Target, bacterial S-adenosylmethionine decarboxylase: MLGCEWIIDAYGCDPDRLRDLEVMIGLCETIVEQLELHVVGKPVWHQFPGHAGVTGLYLLSESHLACHTYPEVRVATLNLYCCRWIQERPWNELLSEILGASHCDVVSLTRGRNANLNSSPSKESDR

Starting binder, a nanobody (VHH): EVQLVESGGGVVQPGRSLRLSCAASGFYFSIYVMHWVRQAPGKGLEWIGNINYRGKTDYNPSLKSLVTISRDDSTNTLYLQMNSLRAEDTAIYYCARSFAGVERFDYWGKGTLVTVSS

A model of the two together, with the target as the first chain:
């Protein structure tokens, strides 16, 4: 496997917090600190007109962290890609505390899991 | 609800030491950066320092040799130790919280008065 990705969807969030850039900065900085990740350069942030959701992107020495909020439907989405396995955090507790989330879906994905496969069995048999 | 309650203020003689406490409730204390701030009579707010969730402290350089901030996550309590108190340390002392990496304080205590006088 080449990497691990955490995909986190937080539901039932407080819309005022989802519109608050400093709350979202605090969330991402807390994640970076707790997982002992190292930020490269400065994070990039943007707040959308209309519903005032925010989006953020962190370049890390070990990959990247991104987030995006949808205040109009009370949802925040995050993804953390890392080139090493990261122990599962209690994401529910963190997102409930900082965003007021009532429920979180957390999925982990292995990336590049077949990187060392070099042939199918039928292809190797023909040779 | 979030609450921050300072205590330990009072009248103290110059040259003495004093320890202030801040009792926190209604939130997960252990994930926030906690701060001490003071306001002397007729003056603006002065940041004293902070302590993060790992116990790393950062101080106002002008106060660094006189103060120590600590936290006890098992009792949700923030502390400020002040040494060699002077009359100019007379102030209302507040605790406050913030998220990591963010200067804005989202909750403050009501403060505790410290009076340094002979």
């Amino acid at each position: 496997m080449l990497g691990c990705e955490w995909i986190i969807d937080a539901y039932g969030c407080d819309p005022d917090r989802l519109r608050d850039l400093e709350v979202m900065i605090g969330l991402c900085e807390t994640i970076v600190e707790q997982l002992e990740l190292h930020v490269v350069g400065k994070p990039v942030w943007h707040q959308f007109p209309g519903h005032a959701g925010v989006t953020g992107l962190y370049l890390l020495s070990e990959s990247h962290l991104a987030c995006h909020t949808y205040p109009e439907v009370r949802v925040a989405t995050l993804n953390l890609y890392c080139c090493r396995w990261i122990q599962e955090r209690p994401w529910n507790e963190l997102l409930s505390e900082i965003l007021g989330a009532s429920h979180c879906d957390v999925v982990s994905l292995t990336r590049g899991r077949n990187a060392n496969l070099n042939s199918s069995p039928s292809k190797e048999s023909d040779r | 609800e979030v609450q921050l309650v300072e205590s330990g203020g009072g009248v103290v003689q110059p040259g003495r030491s004093l320890r202030l406490s801040c009792a926190a409730s209604g939130f997960y204390f252990s994930i926030y950066v906690m701060h001490w701030v003071r306001q002397a009579p007729g003056k603006g707010l002065e940041w004293i320092g902070n302590i993060n969730y790992r116990g790393k402290t950062d101080y106002n350089p002008s106060l660094k040799s006189l103060v120590t901030i600590s936290r006890d996550d098992s009792t949700n309590t923030l502390y400020l130790q002040m040494n060699s108190l002077r009359a100019e340390d007379t102030a209302i002392y507040y605790c406050a919280r913030s998220f990591a990496g963010v200067e804005r304080f989202d909750y403050w205590g009501k403060g505790t008065l410290v009076t340094v006088s002979s």

The site on the target is mostly helical. It comprises E22, V23, I25, G26, E29, T30, E33 and Q34 in one stretch and E93, L94, E97 and I98 in another, together with the loop residues D20 and E36. The surface thus mixes aliphatic side chains with many carboxylates. Residues are numbered sequentially along each chain, not by an antibody convention.

In the starting complex, CDR1 of the binder faces target E93 to I98, CDR2 faces target E33 to E36, and CDR3 lies along target D20 to E29 and reaches I98. All statements about binding rest on computational assessment of predicted structures, and neither the structures nor the outcomes are measured. Each candidate is made from and compared with the baseline, meaning the best design up to that point.

## Candidate 1: F99I

The CDR3 substitution F99I is predicted to impair binding severely. In the starting design, the phenyl ring rests against target V23, G26 and I98, a nonpolar patch where the two helical stretches meet. With isoleucine, the binder cannot be placed reliably on the target. Isoleucine is also hydrophobic, so the likely difficulty is its shape: branching at the β-carbon puts bulk near the backbone and may keep the side chain from fitting the patch. The starting design remains the baseline.

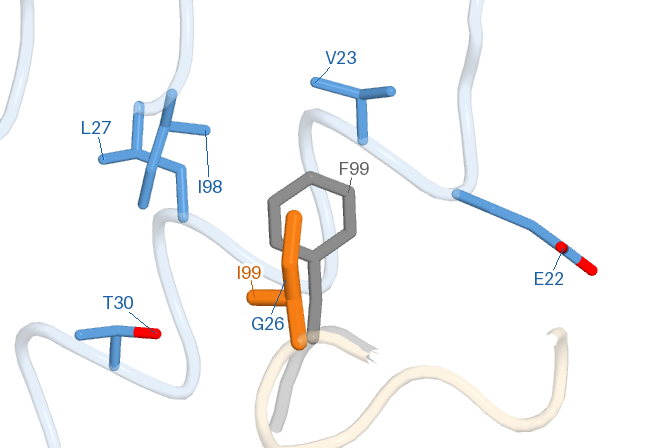
F99I laid onto the baseline pose near target V23, G26 and I98, with the old side chain in gray, the new one in orange and target residues in blue. In every panel, a dashed line is a polar contact in that particular model; the discussion ignores those that don't recur across predictions.

## Candidate 2: G101P

G101P, also in CDR3, underperforms the baseline by a wide margin in silico. Binder G101 only grazes target I25 and E29, yet the proline variant has no dependable binding mode. The loop may need the backbone freedom of glycine, or there may be too little room for a ring so close to the helix. Glycine is retained.

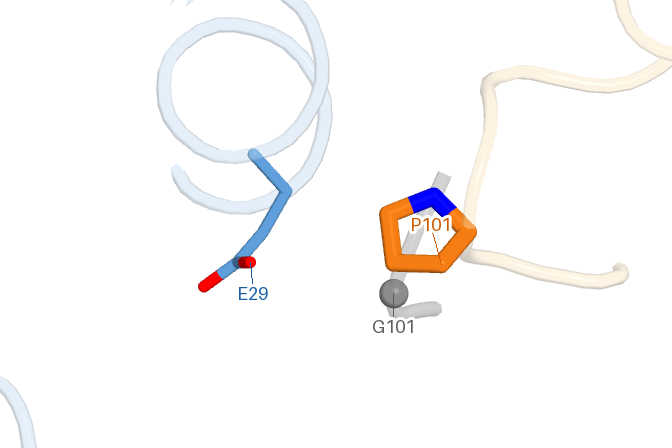
The binder substitution G101P, shown with target E29.

## Candidate 3: A100M

A100M is predicted to impair binding greatly and is dropped. The methyl group of binder A100, in CDR3, sits against target E29, whereas the methionine variant yields no trustworthy complex. A plausible reading is that the loop approaches the helix too closely here to accommodate a long side chain.

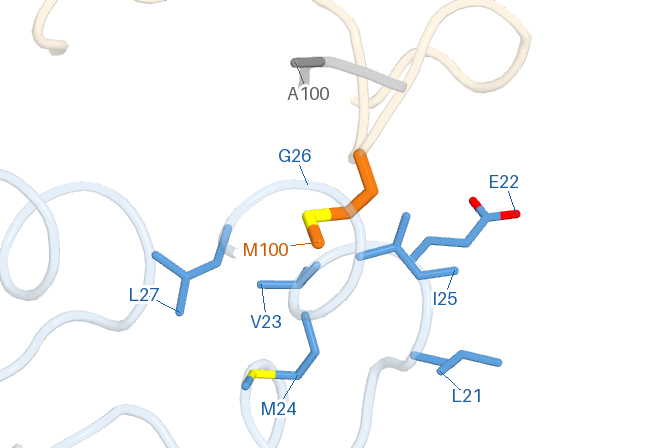
A100M superimposed on the baseline pose, with target residues L21 through L27.

## Candidate 4: Y28L

In CDR1, Y28L outperforms the starting design in silico. Leucine lies against target E93 and E97 as tyrosine does, and the hydrogen bond from the binder backbone to E97 persists. The ring and hydroxyl therefore appear dispensable, with an aliphatic group sufficient to cover the methylene portions of these glutamates. The unchanged contacts do not explain the gain itself. Y28L enters the baseline.

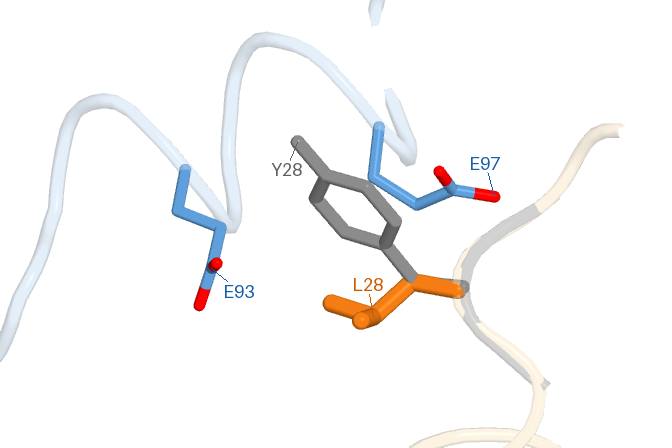
The binder substitution Y28L beside target E93 and E97.

## Candidate 5: G101T

With G101T, binding is predicted to be heavily impaired, and the baseline is kept. The glancing approach of this CDR3 glycine to target I25 and E29 gives way to an uncertain placement of the whole binder. Threonine lacks the ring of proline but fares similarly, which suggests that the cost comes from added bulk or from losing a conformation accessible to glycine.

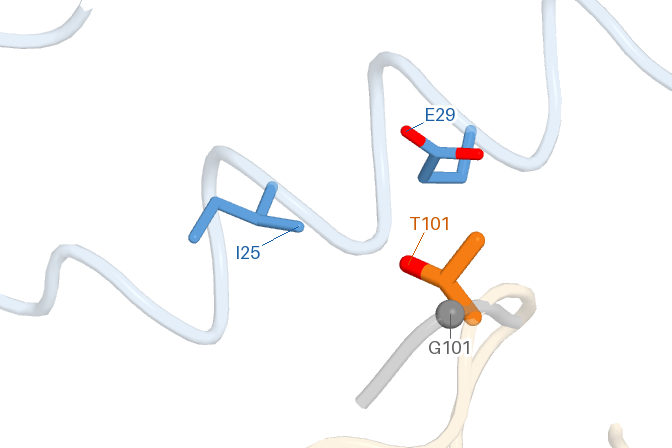
G101T overlaid on the baseline pose, next to target I25 and E29.

## Candidate 6: R104Y

R104Y markedly underperforms in silico. Binder R104, in CDR3, forms salt bridges with target D20 and E22 and also lies along the E22 side chain. Tyrosine still touches E22 but cannot supply the ionic pairing, and binder V102 loses its own contact with that glutamate. Packing alone seems a poor replacement for a positive charge at this acidic end of the site. Arginine stays.

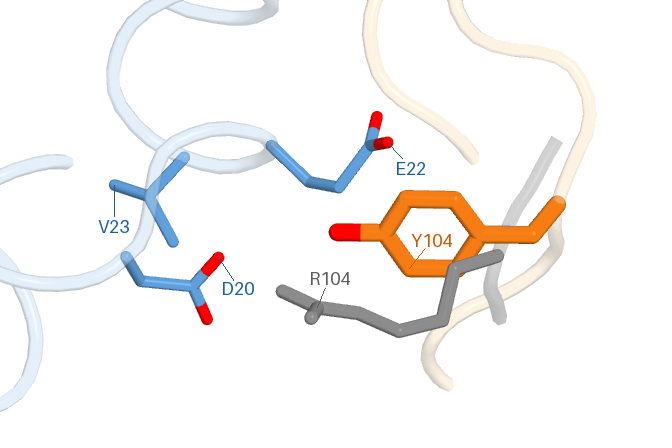
R104Y in the binder, with target D20, E22 and V23.

## Candidate 7: R104H

At the same position, R104H is predicted to impair binding and is not adopted. The salt bridges to target D20 and E22 disappear, leaving histidine in only marginal contact with E22. Histidine is shorter than arginine and mostly uncharged at neutral pH, so it probably lacks both the reach and the charge for these carboxylates. A new contact between binder N52 and target E33 does not make up the difference.

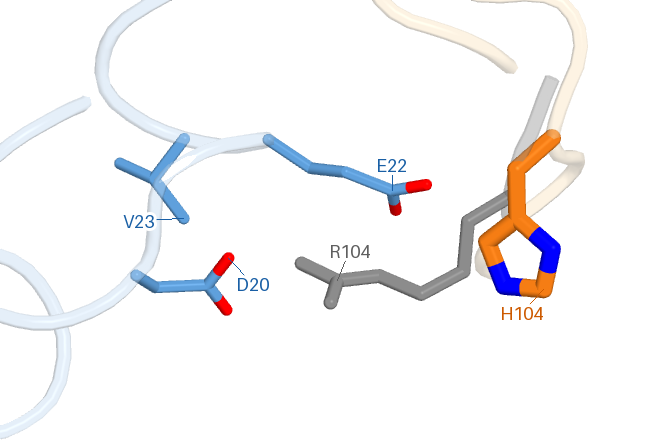
R104H in the binder, alongside target D20, E22 and V23.

## Candidate 8: L28K+Y32R

The CDR1 pair L28K+Y32R strongly underperforms the baseline in silico. Before the change, binder L28 covers target E93 and E97, while binder Y32 leans on E97 and hydrogen-bonds to it. Afterward, no reliable arrangement of the complex emerges. Positive side chains might seem well matched to these glutamates, but charge apparently does not replace the existing fit. This candidate alone cannot apportion the loss between the substitutions, and neither is kept.

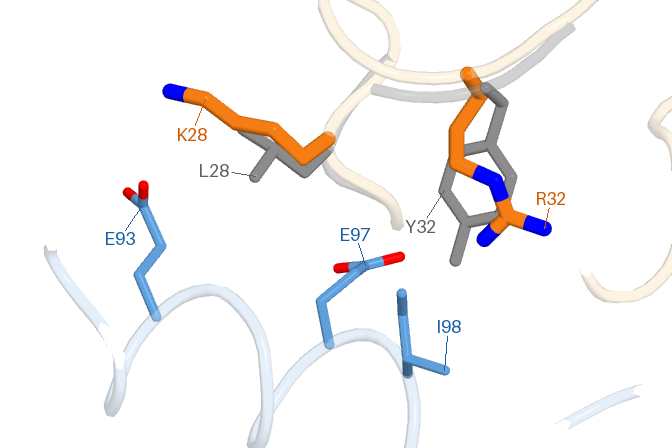
L28K+Y32R laid onto the baseline pose, with target E93, E97 and I98.

## Candidate 9: R104E

The charge reversal R104E is predicted to impair binding sharply. In place of salt bridges to target D20 and E22, the binder now holds a carboxylate close to E22, where repulsion is expected. Together with the tyrosine and histidine variants, this supports the inference that position 104 contributes through a long, positively charged side chain. The baseline keeps R104.

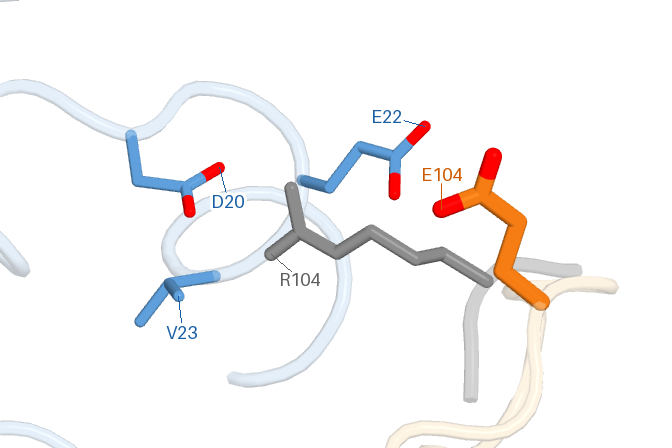
The binder substitution R104E, shown with target D20, E22 and V23.

## Candidate 10: Y53G+R54K

Y53G+R54K, in CDR2, is predicted to improve binding. In the baseline, binder Y53 rests on target E33 and Q34 and hydrogen-bonds to their backbone. Binder R54 bonds to the backbone of target E33 and meets target E36 through packing and a salt bridge. In the candidate, G53 gives up the tyrosine contacts and uses its own backbone to hydrogen-bond to E33. K54 loses the arginine's hydrogen bond but keeps the salt bridge and lies against both E33 and E36. Binder N52 also gains packing against E33.

Removing the ring may let the loop settle around target E33 while lysine preserves the charge pairing, although neither substitution can be credited separately. Both join Y28L in the baseline.

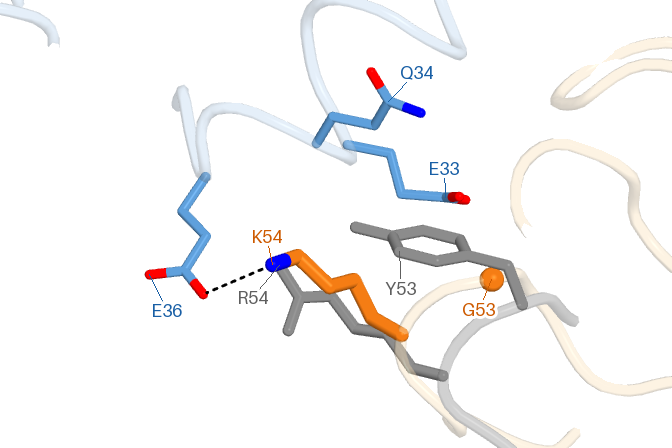
Y53G+R54K in the binder, with target E33, Q34 and E36.

## Candidate 11: G101H

G101H underperforms the new baseline substantially in silico and is discarded. Where glycine skims target I25 and E29, histidine leaves the binder without a well-defined position. Cyclic, β-branched and aromatic replacements all behave this way, consistent with a tight space or a glycine-dependent turn in CDR3. A residue can evidently matter in the model while making very little contact.

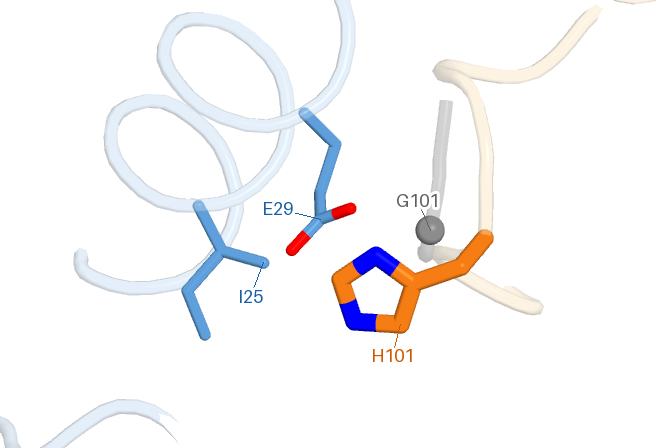
The binder substitution G101H near target I25 and E29.

## Candidate 12: F27Y

Predicted binding is essentially unchanged by F27Y. With either ring, this CDR1 residue only brushes target E97, so the added hydroxyl appears to find no useful partner. Elsewhere, binder K54 loses its packing against target E36, without an evident net cost. The baseline retains F27.

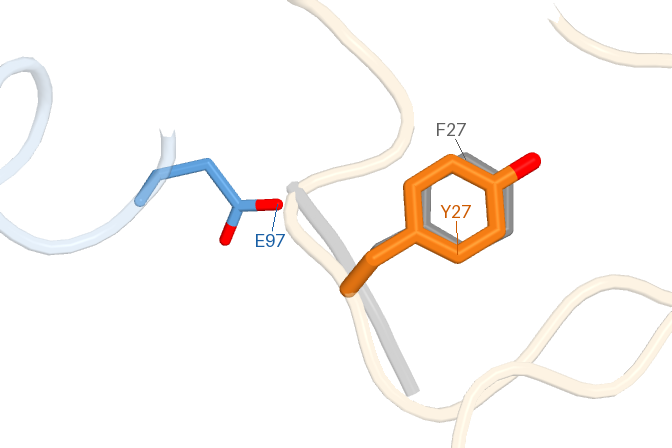
F27Y in the binder, shown with target E97.

## Candidate 13: Y32R

On its own, Y32R is predicted to impair binding severely. The tyrosine in CDR1 offers target E97 both a hydrogen bond and a flat surface to lie against, whereas the arginine variant has no credible docked arrangement. The rigid ring may position its hydroxyl and support the loop in a way that a flexible cation cannot. Y32R could thus account for the result of candidate 8, although the effect of L28K remains unknown. Y32 is kept.

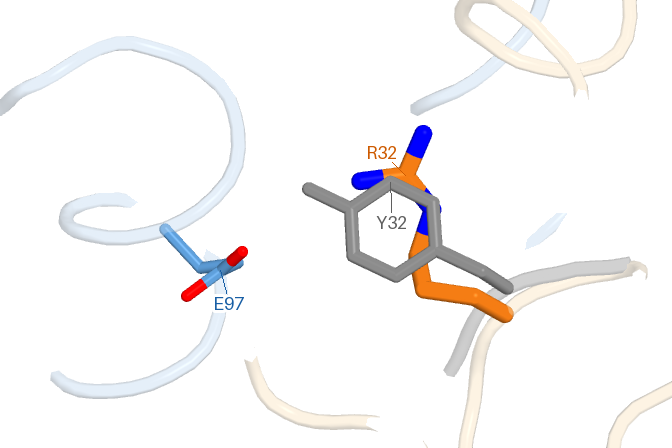
Y32R superimposed on the baseline pose beside target E97.

## Candidate 14: N52E

In silico, the CDR2 substitution N52E greatly underperforms the baseline. Binder N52 lies against target E33 and hydrogen-bonds to it, while glutamate makes no persistent contact with the target. Packing is also lost between binder I31 and target E97, and between binder K54 and target E36. Exchanging an amide donor for a carboxylate probably introduces repulsion from E33, with effects that reach as far as CDR1. The substitution is not carried forward.

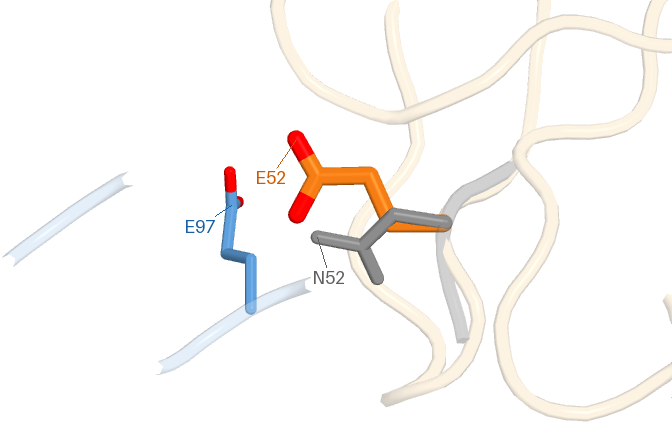
N52E with the earlier binder laid onto the new pose, and target E97 drawn.

## Candidate 15: A100P

A100P is predicted to impair binding. Proline keeps the alanine's contact with target E29 and adds one with target T30, but the other loops lose ground. Binder L28 no longer makes its backbone hydrogen bond to target E97, binder I31 loses its packing against E97, and binder N52 loses its packing against target E33. The ring may alter how CDR3 seats and so shift the rest of the binder, outweighing the local gain. Alanine remains in the baseline.

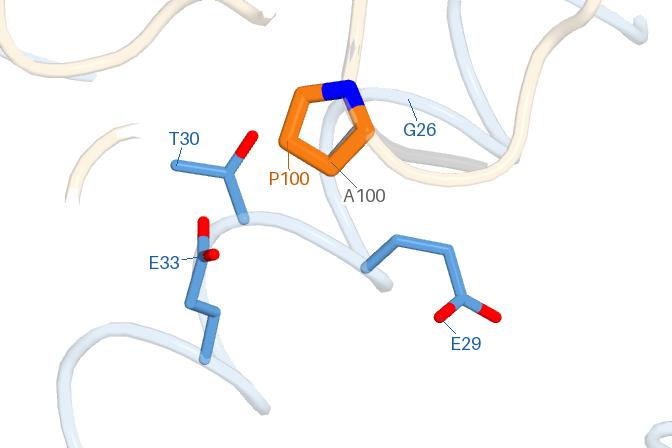
The binder substitution A100P, with target G26, E29, T30 and E33.

## Candidate 16: F99L

F99L outperforms the baseline in silico and is adopted. Leucine occupies the same nonpolar patch as phenylalanine, formed by target V23, G26 and I98, so the contacts alone do not account for the gain. The contrast with its isomer isoleucine points to shape: leucine, like phenylalanine, is unbranched at the β-carbon and carries its bulk farther from the backbone. This inference is tentative, since the two substitutions are made on different baselines.

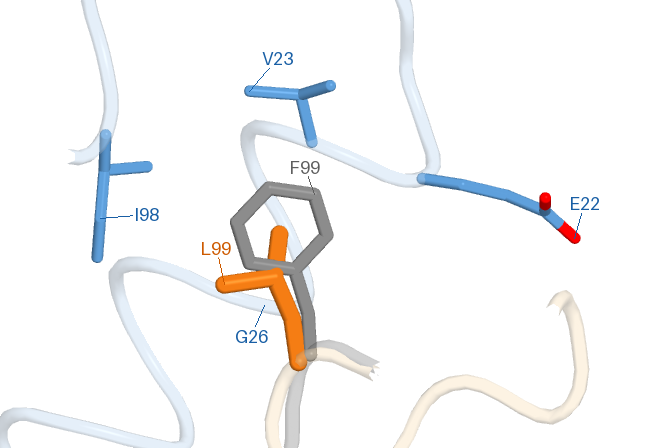
F99L in the binder, with target E22, V23, G26 and I98.

## Final design and preferences of the site

The best design carries Y28L+Y53G+R54K+F99L. It far outperforms the starting nanobody in silico, and its interface is predicted with confidence.

Final sequence: EVQLVESGGGVVQPGRSLRLSCAASGFLFSIYVMHWVRQAPGKGLEWIGNINGKGKTDYNPSLKSLVTISRDDSTNTLYLQMNSLRAEDTAIYYCARSLAGVERFDYWGKGTLVTVSS

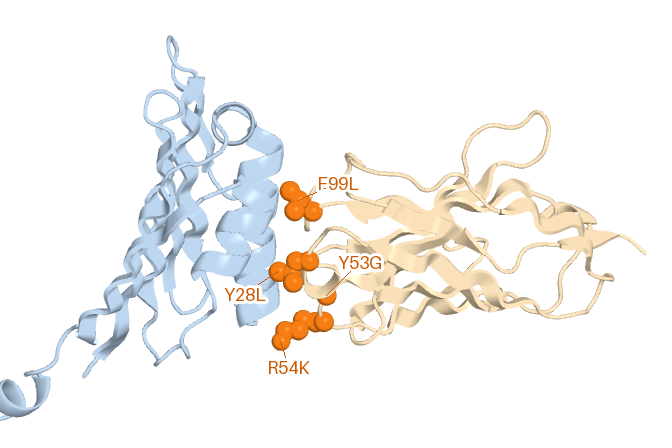
The whole final complex, with the target in pale blue, the binder in pale orange and the side chains that differ from the start as orange spheres.

The predictions favor a binder with a closely fitted hydrophobic center and specific polar partners for the surrounding carboxylates. In CDR3, this means leucine at 99 against target V23, G26 and I98, a small alanine at 100 against target E29, and glycine at 101. Binder R104 supplies the long cation that pairs with target D20 and E22. Binder V102 covers target E22 and I25, and binder I31 in CDR1 covers target L94, E97 and I98, although no alternatives are examined at these two positions.

Elsewhere in CDR1, the favored residues are leucine at 28, over target E93 and E97, and tyrosine at 32, hydrogen-bonded to E97. Binder position 27 accepts phenylalanine or tyrosine. In CDR2, the predictions favor a neutral amide at 52 for target E33, along with the combination of glycine at 53 and lysine at 54, which maintains a salt bridge to target E36.

The predictions disfavor isoleucine at binder position 99, larger residues or proline at 100 and 101, loss of the positive charge at 104, and glutamate at 52 or 104. They also disfavor arginine in place of binder Y32: acidic as this surface is, positive charge is best kept where it forms a salt bridge and should not displace a well-fitted neutral contact.